Substitutions in a minibinder against Imm1

A phenylalanine on a target loop, surrounded by side chains from one binder helix, was the most distinctive residue of this site. The target was the immunity protein Imm1 from Actinomycetes, and the binder was a 71-residue minibinder. All structures and binding outcomes here were predictions, with no affinity measurements behind them.

Target sequence: MTIPMLQALEADGTPWDDPTEEQLHDLLANMTLTWRFVIVRRLDLEPADQHYMQVHLNDDLSYQLEYREGGPDKHFQACFDTRDQGPFAVEPVAEVLRDWAFGRSSWRQALPWVPFTALPQPGSRVTLP

Starting binder sequence: KPESEMSWQERAALRQRRGQENRARGPTEAEIALVISLFIAYLIKSEKDGENPSLEEKTDYLMRLIYKIFF

A model of the two together, with the target as the first chain:
Amino acid sequence: MTIPMLQALEADGTPWDDPTEEQLHDLLANMTLTWRFVIVRRLDLEPADQHYMQVHLNDDLSYQLEYREGGPDKHFQACFDTRDQGPFAVEPVAEVLRDWAFGRSSWRQALPWVPFTALPQPGSRVTLP
Amino acid sequence: KPESEMSWQERAALRQRRGQENRARGPTEAEIALVISLFIAYLIKSEKDGENPSLEEKTDYLMRLIYKIFF
């Protein structure tokens, strides 16, 4: 095989061709507020570059997940707040990402996905009261 | 342009720049407060759960928080 089916990208630009499920978990666990995202691309799907999921770590250590499914009008997001399990609780997020990456459909019901344009954009630091 | 119209490369670059800008400004009062509040929450939860973490375990937890928030 000369072309990978999956590629993960870290925030520093490091690529991971055909990452394992364990590698996907570790990539998410290693995110920090400096290196705040991981993108996983489905290279096996058309149109090119229109099939990916991004996990983003918010200022308050909750997560935002986004997926694109064929074009910019098929772009969805959901917040995933795992903070009640502690600031390092990444496994529920990793389960969604792995299910999406490996074609298991349970990820679609795992979060209340909404169109990307329906929610405010993330990315600002949060000031605590 | 709206983020929904950006390529994944453009969105990644935008988010990376935001992270680098935050680091360049140094620790904020809000970030310091976040570390402190999360460490206190850990200590409270440990007590409620009947756990007795060693000094080494507490220090490791604090260092993980510092790394995740500041590095």

At the start, binder helix 3 lay against that phenylalanine, Phe88, and the target loop around Thr32. Helix 1 crossed the target's strands at Phe37 and Tyr52, and the binder's N-terminal loop reached target Phe116. Each design was made from, and compared with, the best binder so far, called the reference.

Design 1, Arg18Glu/Asn22Gln in helix 1, gave a predicted gain. Neither residue at position 18 held a steady contact, while the longer Gln22 hydrogen-bonded to target Arg36, which Asn22 had only grazed. Binder Arg15 lost its polar bonds to target His56 and Glu66, and binder Gln16 left target Phe37. The new bond or reduced positive charge near Arg36 may have helped, but the substitutions were not separated. This became the reference.

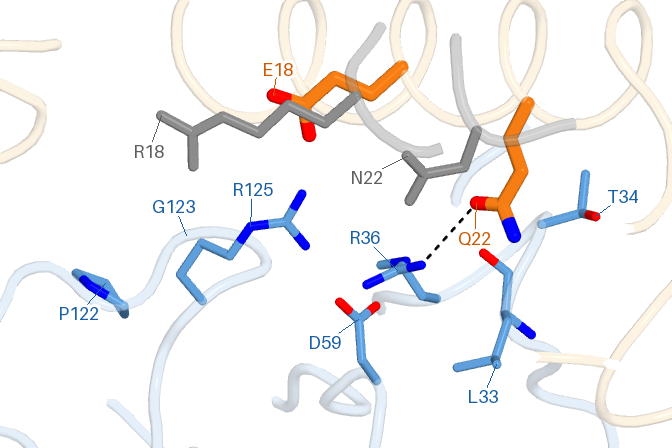
Arg18Glu/Asn22Gln, with old side chains in gray, new ones in orange and target residues, including Thr34, Arg36 and Asp59, in blue. Each close-up shows one of several predicted models, with close polar atoms joined by dashes; the text counts only contacts that most of the models share.

Design 2 combined Gln22Arg/Leu65Ile, and predicted binding was about unchanged. Arg22 packed against target Leu33 and formed a salt bridge with Asp59, but sat near the like charge of Arg36, possibly cancelling the benefit. In helix 3, Ile65 kept target Phe88 and lost Pro87. Neither substitution was kept.

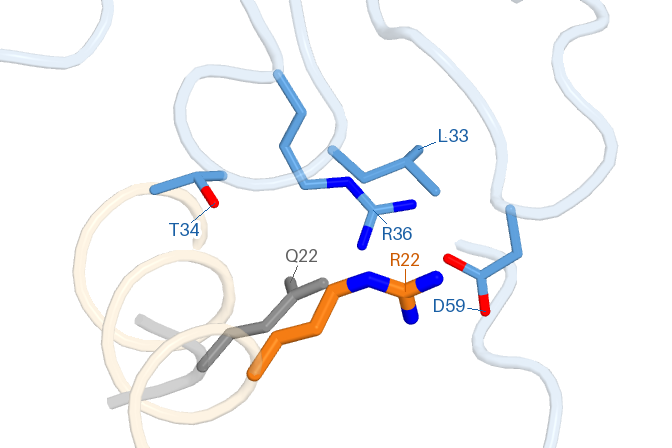
Gln22Arg beside target Leu33, Thr34, Arg36 and Asp59.

Design 3, Trp8Leu/Leu65Phe, produced a large predicted loss. In the reference, Trp8 of helix 1 lay against target Leu9, Arg41, Asp49 and Tyr52, and Leu65 against target Pro87 and Phe88. The variant could not be placed reliably on the target, so it offered no new contacts to interpret. Removing the broad indole, crowding position 65, or both could have been responsible.

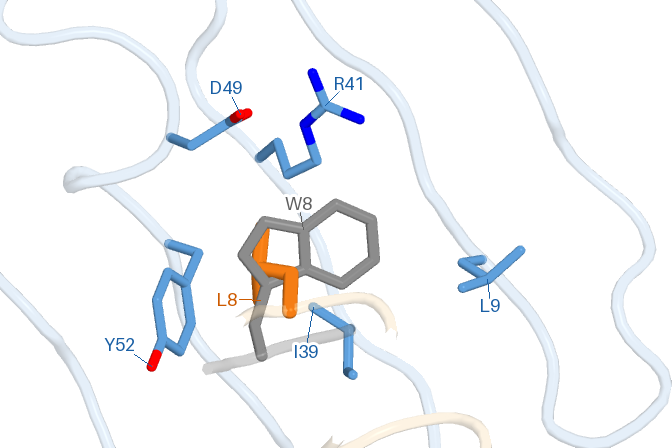
Trp8Leu with target Leu9, Ile39, Arg41, Asp49 and Tyr52.

Design 4, Trp8Glu/Gln22Phe, was a poorer predicted binder. Of the tryptophan's target partners, Glu8 retained only Tyr52. Phe22 traded the hydrogen bond to target Arg36 for packing against Leu33 and Thr34, and binder Ser4 left target Phe116. A small acid seemed ill suited to a broad patch containing Asp49, although its share of the loss was not isolated.

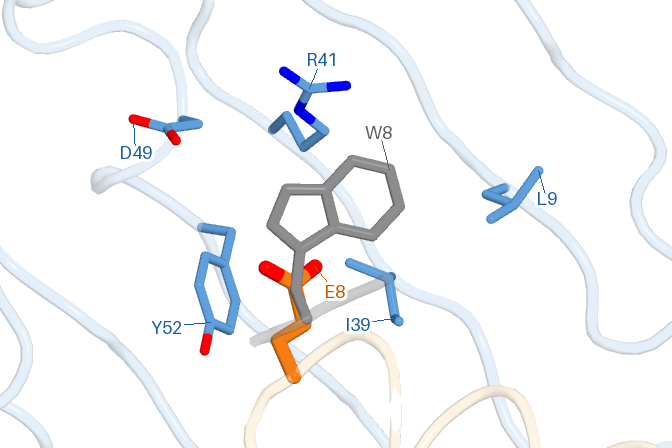
Trp8Glu with target Leu9, Ile39, Arg41, Asp49 and Tyr52.

Design 5 carried Lys68Phe alone, near the end of helix 3, and the predicted effect was negative. Lys68 had donated a hydrogen bond to the backbone of target Met31. The ring kept the main-chain bond to target Leu33 and packed more widely, adding Met31, Thr32, Leu61 and Pro87 to Leu57 and Phe88. That extra packing apparently could not replace an amine bonded to a backbone carbonyl.

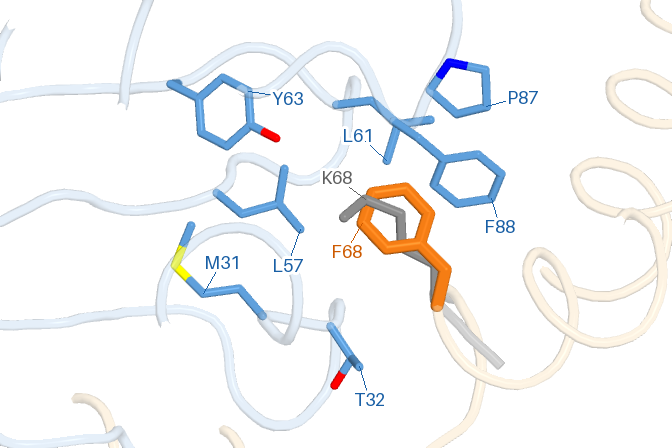
Lys68Phe among target Met31, Thr32, Leu57, Leu61, Pro87 and Phe88.

Design 6, Glu3Ser in the N-terminal loop, had a neutral predicted effect. Ser3 settled against target Phe116, which Glu3 had only brushed, while binder Arg11 lost that ring. Binder Trp8 gained a hydrogen bond to target Asp49, and binder Arg15 regained its salt bridge with target Glu66. These shifts brought no net advantage, and design 1 remained the reference.

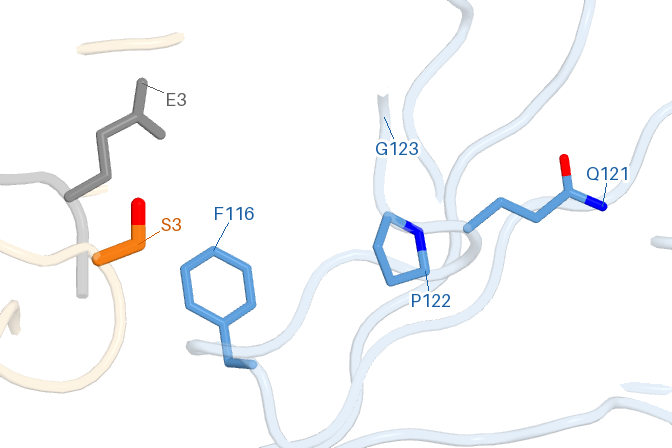
Glu3Ser near target Phe116, Gln121 and Pro122.

Design 7 introduced Arg15Tyr in helix 1 and was a better predicted binder. Tyrosine lay against target Phe37 and His56 just as arginine had, and binder Arg11 lost target Phe116, so the contacts alone did not explain the gain. A rigid aromatic ring may have suited those two rings better than a flexible cation without a salt bridge. Tyr15 was carried forward.

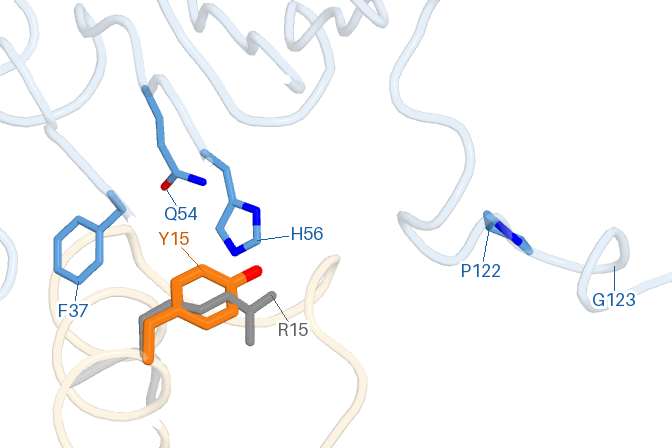
Arg15Tyr beside target Phe37, Gln54 and His56.

For design 8, Gln16Asn/Arg23Ile in helix 1, the predicted effect was positive. The shorter Asn16 preserved the hydrogen bond to the backbone of target Ala11. Arg23 had touched target Thr34, and Ile23 covered Trp35 as well, a plausible match of a nonpolar side chain to an indole. The backbones of binder Phe70 and Phe71 gained hydrogen bonds to target Thr34 and Thr32, respectively, while binder Trp8, Gln22 and Ile69 lost contacts with target Leu9, Arg36 and Leu61. Neither substitution could be credited alone, and both entered the reference.

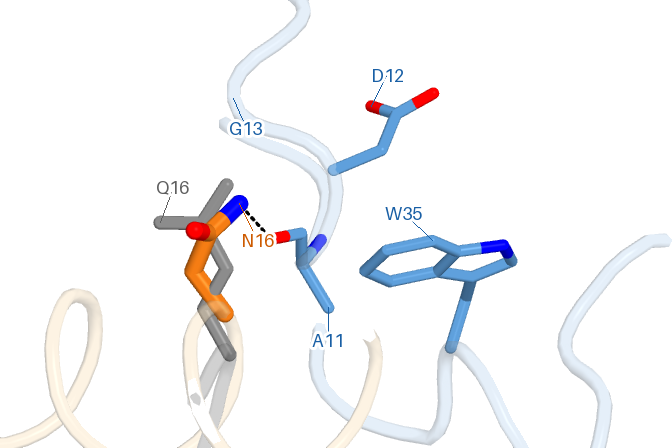
Gln16Asn with target Ala11, Asp12, Gly13 and Trp35.

Design 9, Ala12Leu in helix 1, left predicted binding essentially where it was. Leucine kept alanine's contact with target Phe37 and extended to Leu9 and Ala11, and binder Trp8 also regained target Leu9. There seemed to be room for a larger side chain but little reward for filling it, and Ala12 stayed.

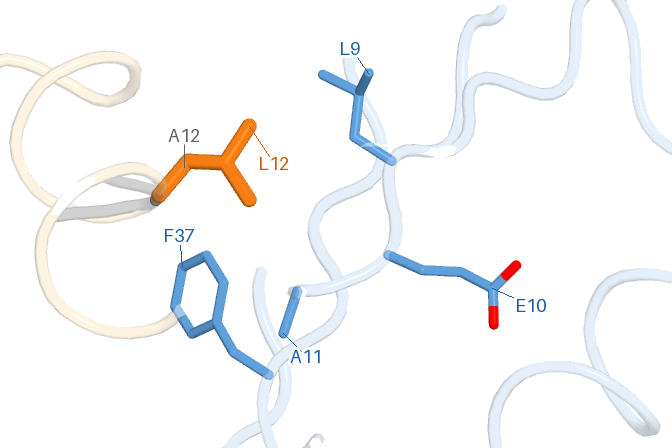
Ala12Leu near target Leu9, Ala11 and Phe37.

Design 10 made two helix 3 substitutions, Leu65Val/Lys68Met, for a predicted loss. Val65 touched target Phe88 but no longer Pro87. Met68 added packing against target Leu57, Leu61 and Pro87 but lacked the hydrogen bond to Met31. This resembled design 5, where nonpolar contact had also displaced that bond, though the smaller valine may have contributed.

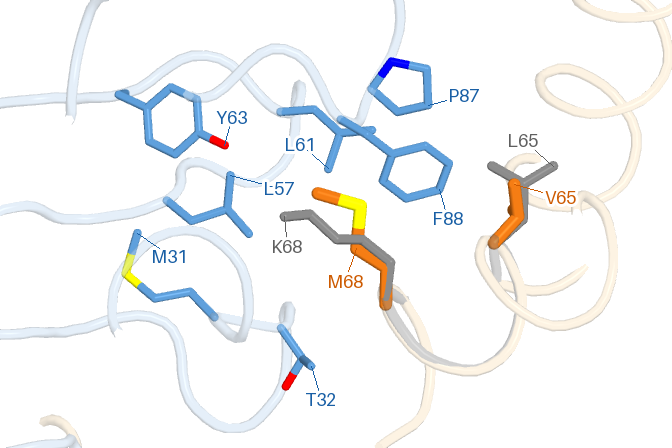
Leu65Val/Lys68Met with target Met31, Leu57, Leu61, Pro87 and Phe88.

Design 11, Asn16Met/Tyr61Val, had a negative predicted effect. Met16 rested on target Asp12 and had no amide to bond with the backbone of Ala11. In helix 3, Val61 scarcely reached target Phe88, against which tyrosine had packed. Binder Gln20 also lost target Trp35, and binder Phe70 its bond to target Thr34. Each substitution removed an interaction, so either could have been costly.

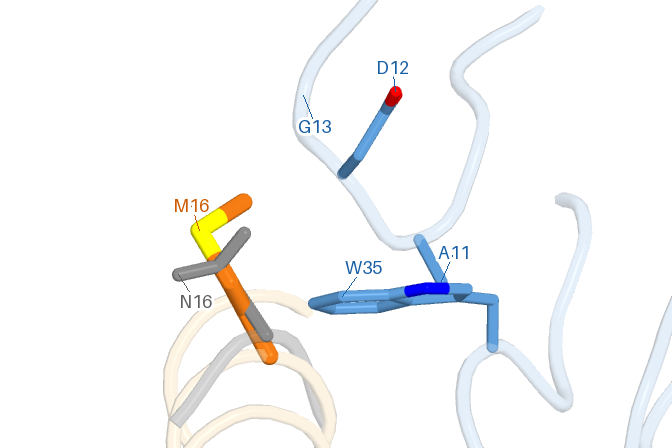
Asn16Met with target Ala11, Asp12, Gly13 and Trp35.

Design 12, Ile23Arg/Lys68Tyr, was a much poorer predicted binder. Arg23 hydrogen-bonded to target Thr34 but gave up Trp35. Tyr68 packed widely and bonded to the backbone of target Pro87 in place of Met31. Binder Asn16, Phe70 and Phe71 all lost their hydrogen bonds to the target, although a few contacts returned elsewhere. Disturbance along both helices may have accounted for the size of the loss.

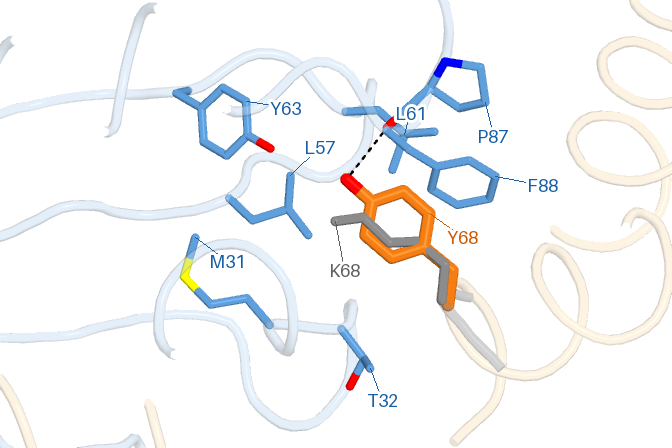
Lys68Tyr among target Met31, Thr32, Leu57, Leu61, Pro87 and Phe88.

Design 13 placed Ser4Phe in the N-terminal loop, with no appreciable predicted change. Phenylalanine kept serine's contact with target Phe116 and added Thr117, while binder Tyr61 picked up target Pro87. Extra bulk at this end of the interface appeared to matter little, and design 8 remained the reference.

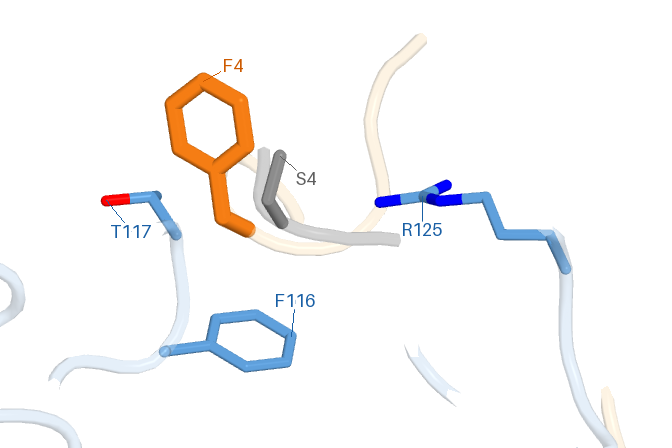
Ser4Phe beside target Phe116, Thr117 and Arg125.

In design 14, Glu3Leu/Gln9Glu, the predicted effect was neutral. Leu3 lay against target Phe116 and Gln121, where glutamate had made only glancing contact. In helix 1, Glu9 brought a negative charge close to target Asp49, and binder Ala12 lost target Phe37. Packing and repulsion may have offset each other, or both may have been minor. The pair was not kept.

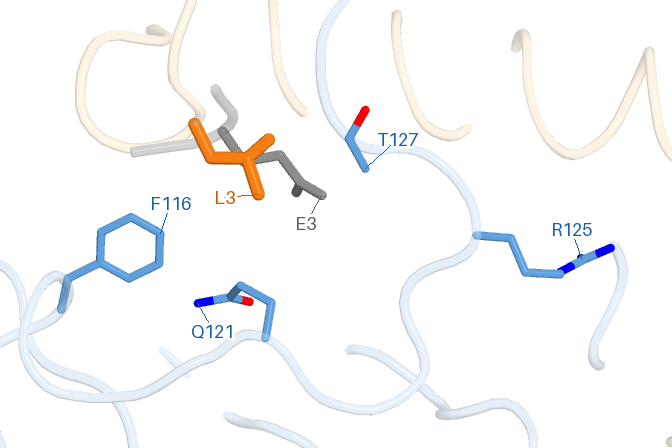
Glu3Leu near target Phe116, Gln121, Arg125 and Thr127.

Design 15, Gln9Met/Ile23Leu, gave neither a predicted gain nor a loss. Gln9 had hardly met target Asp49, and Met9 found no lasting partner. Leu23 covered target Thr34 and Trp35 as isoleucine had, and binder Asn16 added a bond to the backbone of target Asp12. Either aliphatic isomer seemed adequate at position 23. The reference stood.

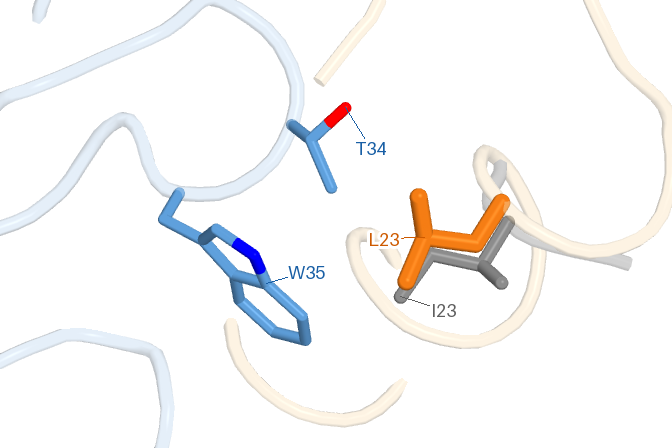
Ile23Leu beside target Thr34 and Trp35.

Design 16, Leu34His/Lys68His, had a strongly negative predicted effect. In helix 2, His34 hydrogen-bonded to the backbone of target Asp59, which leucine had only skimmed. His68 kept target Phe88 and the main-chain bond to Leu33 but lost the bond to Met31, perhaps because it lacked lysine's reach. That fitted the other replacements of Lys68, but a cost from His34 could not be excluded.

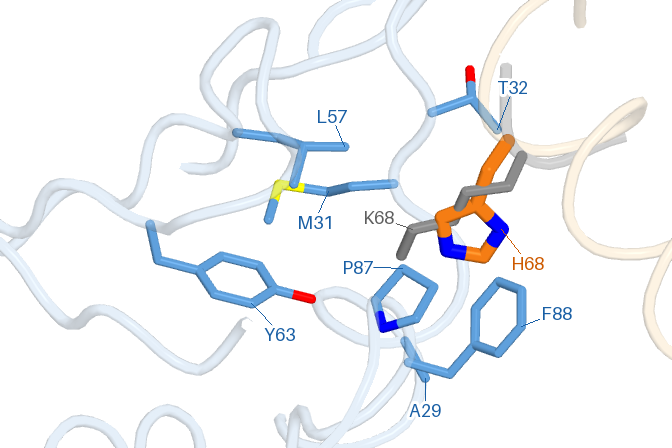
Lys68His with target Met31, Thr32, Leu57 and Phe88.

Design 17, Leu65Met/Tyr67Phe in helix 3, brought a predicted loss. Met65 retained target Phe88 and lost Pro87, which binder Tyr61 now touched. Phe67 lay on target Thr32 as tyrosine had. Position 65 had also lost Pro87 in design 2 without a net penalty, so the contacts left this result unexplained.

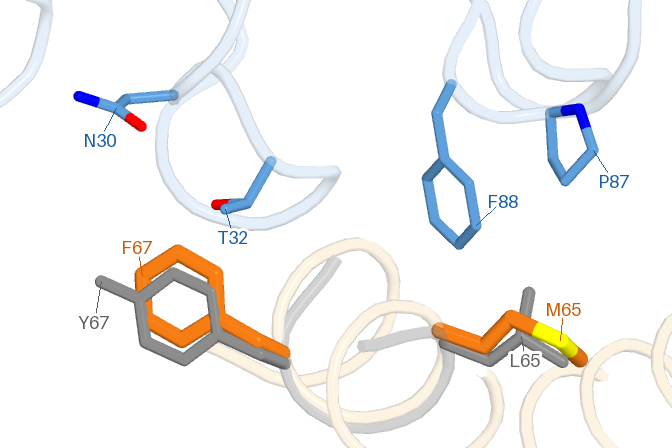
Leu65Met/Tyr67Phe with target Asn30, Thr32, Pro87 and Phe88.

Design 18, Glu18Phe/Tyr61Met, was about level with the reference as a predicted binder. Phe18 packed against target Arg36, whereas glutamate had had no stable partner, and Met61 maintained tyrosine's contact with target Phe88. A long nonpolar side chain may therefore have sufficed at position 61, unless Phe18 masked a cost. Neither substitution was carried forward.

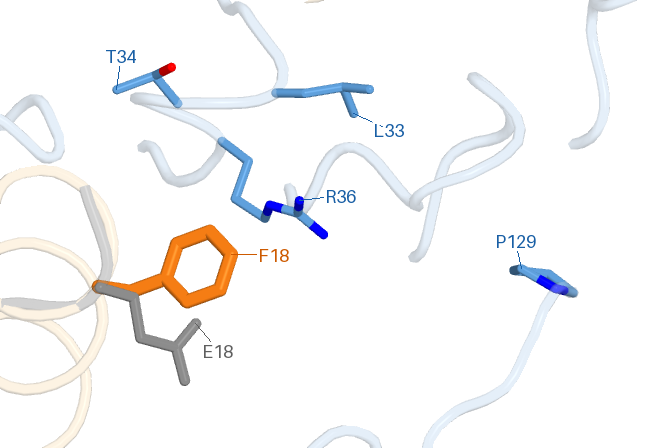
Glu18Phe near target Leu33, Thr34, Arg36 and Pro129.

The best design overall was design 8, a far better predicted binder than the start, with a confidently modelled interface. It carried Arg15Tyr/Gln16Asn/Arg18Glu/Asn22Gln/Arg23Ile, all in helix 1.

Final binder sequence: KPESEMSWQERAALYNREGQEQIARGPTEAEIALVISLFIAYLIKSEKDGENPSLEEKTDYLMRLIYKIFF

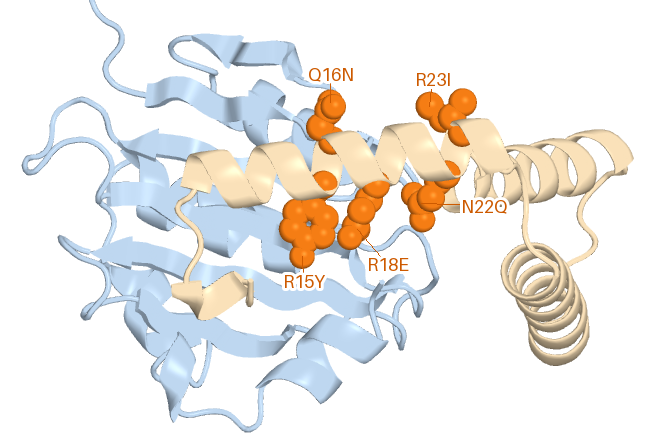
The whole final complex, with the target in pale blue, the binder in pale orange and side chains that differ from the start as orange spheres.

Along binder helix 1, the predictions favored aromatic side chains over the target's strands: tryptophan at position 8 against Ile39, Arg41, Asp49 and Tyr52, and tyrosine at 15 against Phe37 and His56. Arg15Tyr was the only gain traced to a single substitution, and the case for Trp8 rested on paired changes. Also favored, with that same caveat, were an amide at 16 bonded to the backbone of target Ala11 and isoleucine or leucine at 23 over target Thr34 and Trp35. Binder Arg11 formed a salt bridge with target Glu66 but was never varied.

On helix 3, the predictions most consistently favored lysine at 68, bonded to the backbone of target Met31. Every replacement lost that bond and appeared in a poorer predicted binder. Target Phe88 was best served by leucine, or perhaps isoleucine, at binder position 65 and by a side chain as long as tyrosine or methionine at 61, while binder Tyr67 covered target Thr32. Binder positions 3, 4, 9 and 12 tolerated change without a predicted gain. The changes to avoid, as far as these predictions went, were shrinking binder Trp8, shortening the side chains around target Phe88, and trading hydrogen bonds to the target backbone for more nonpolar contact.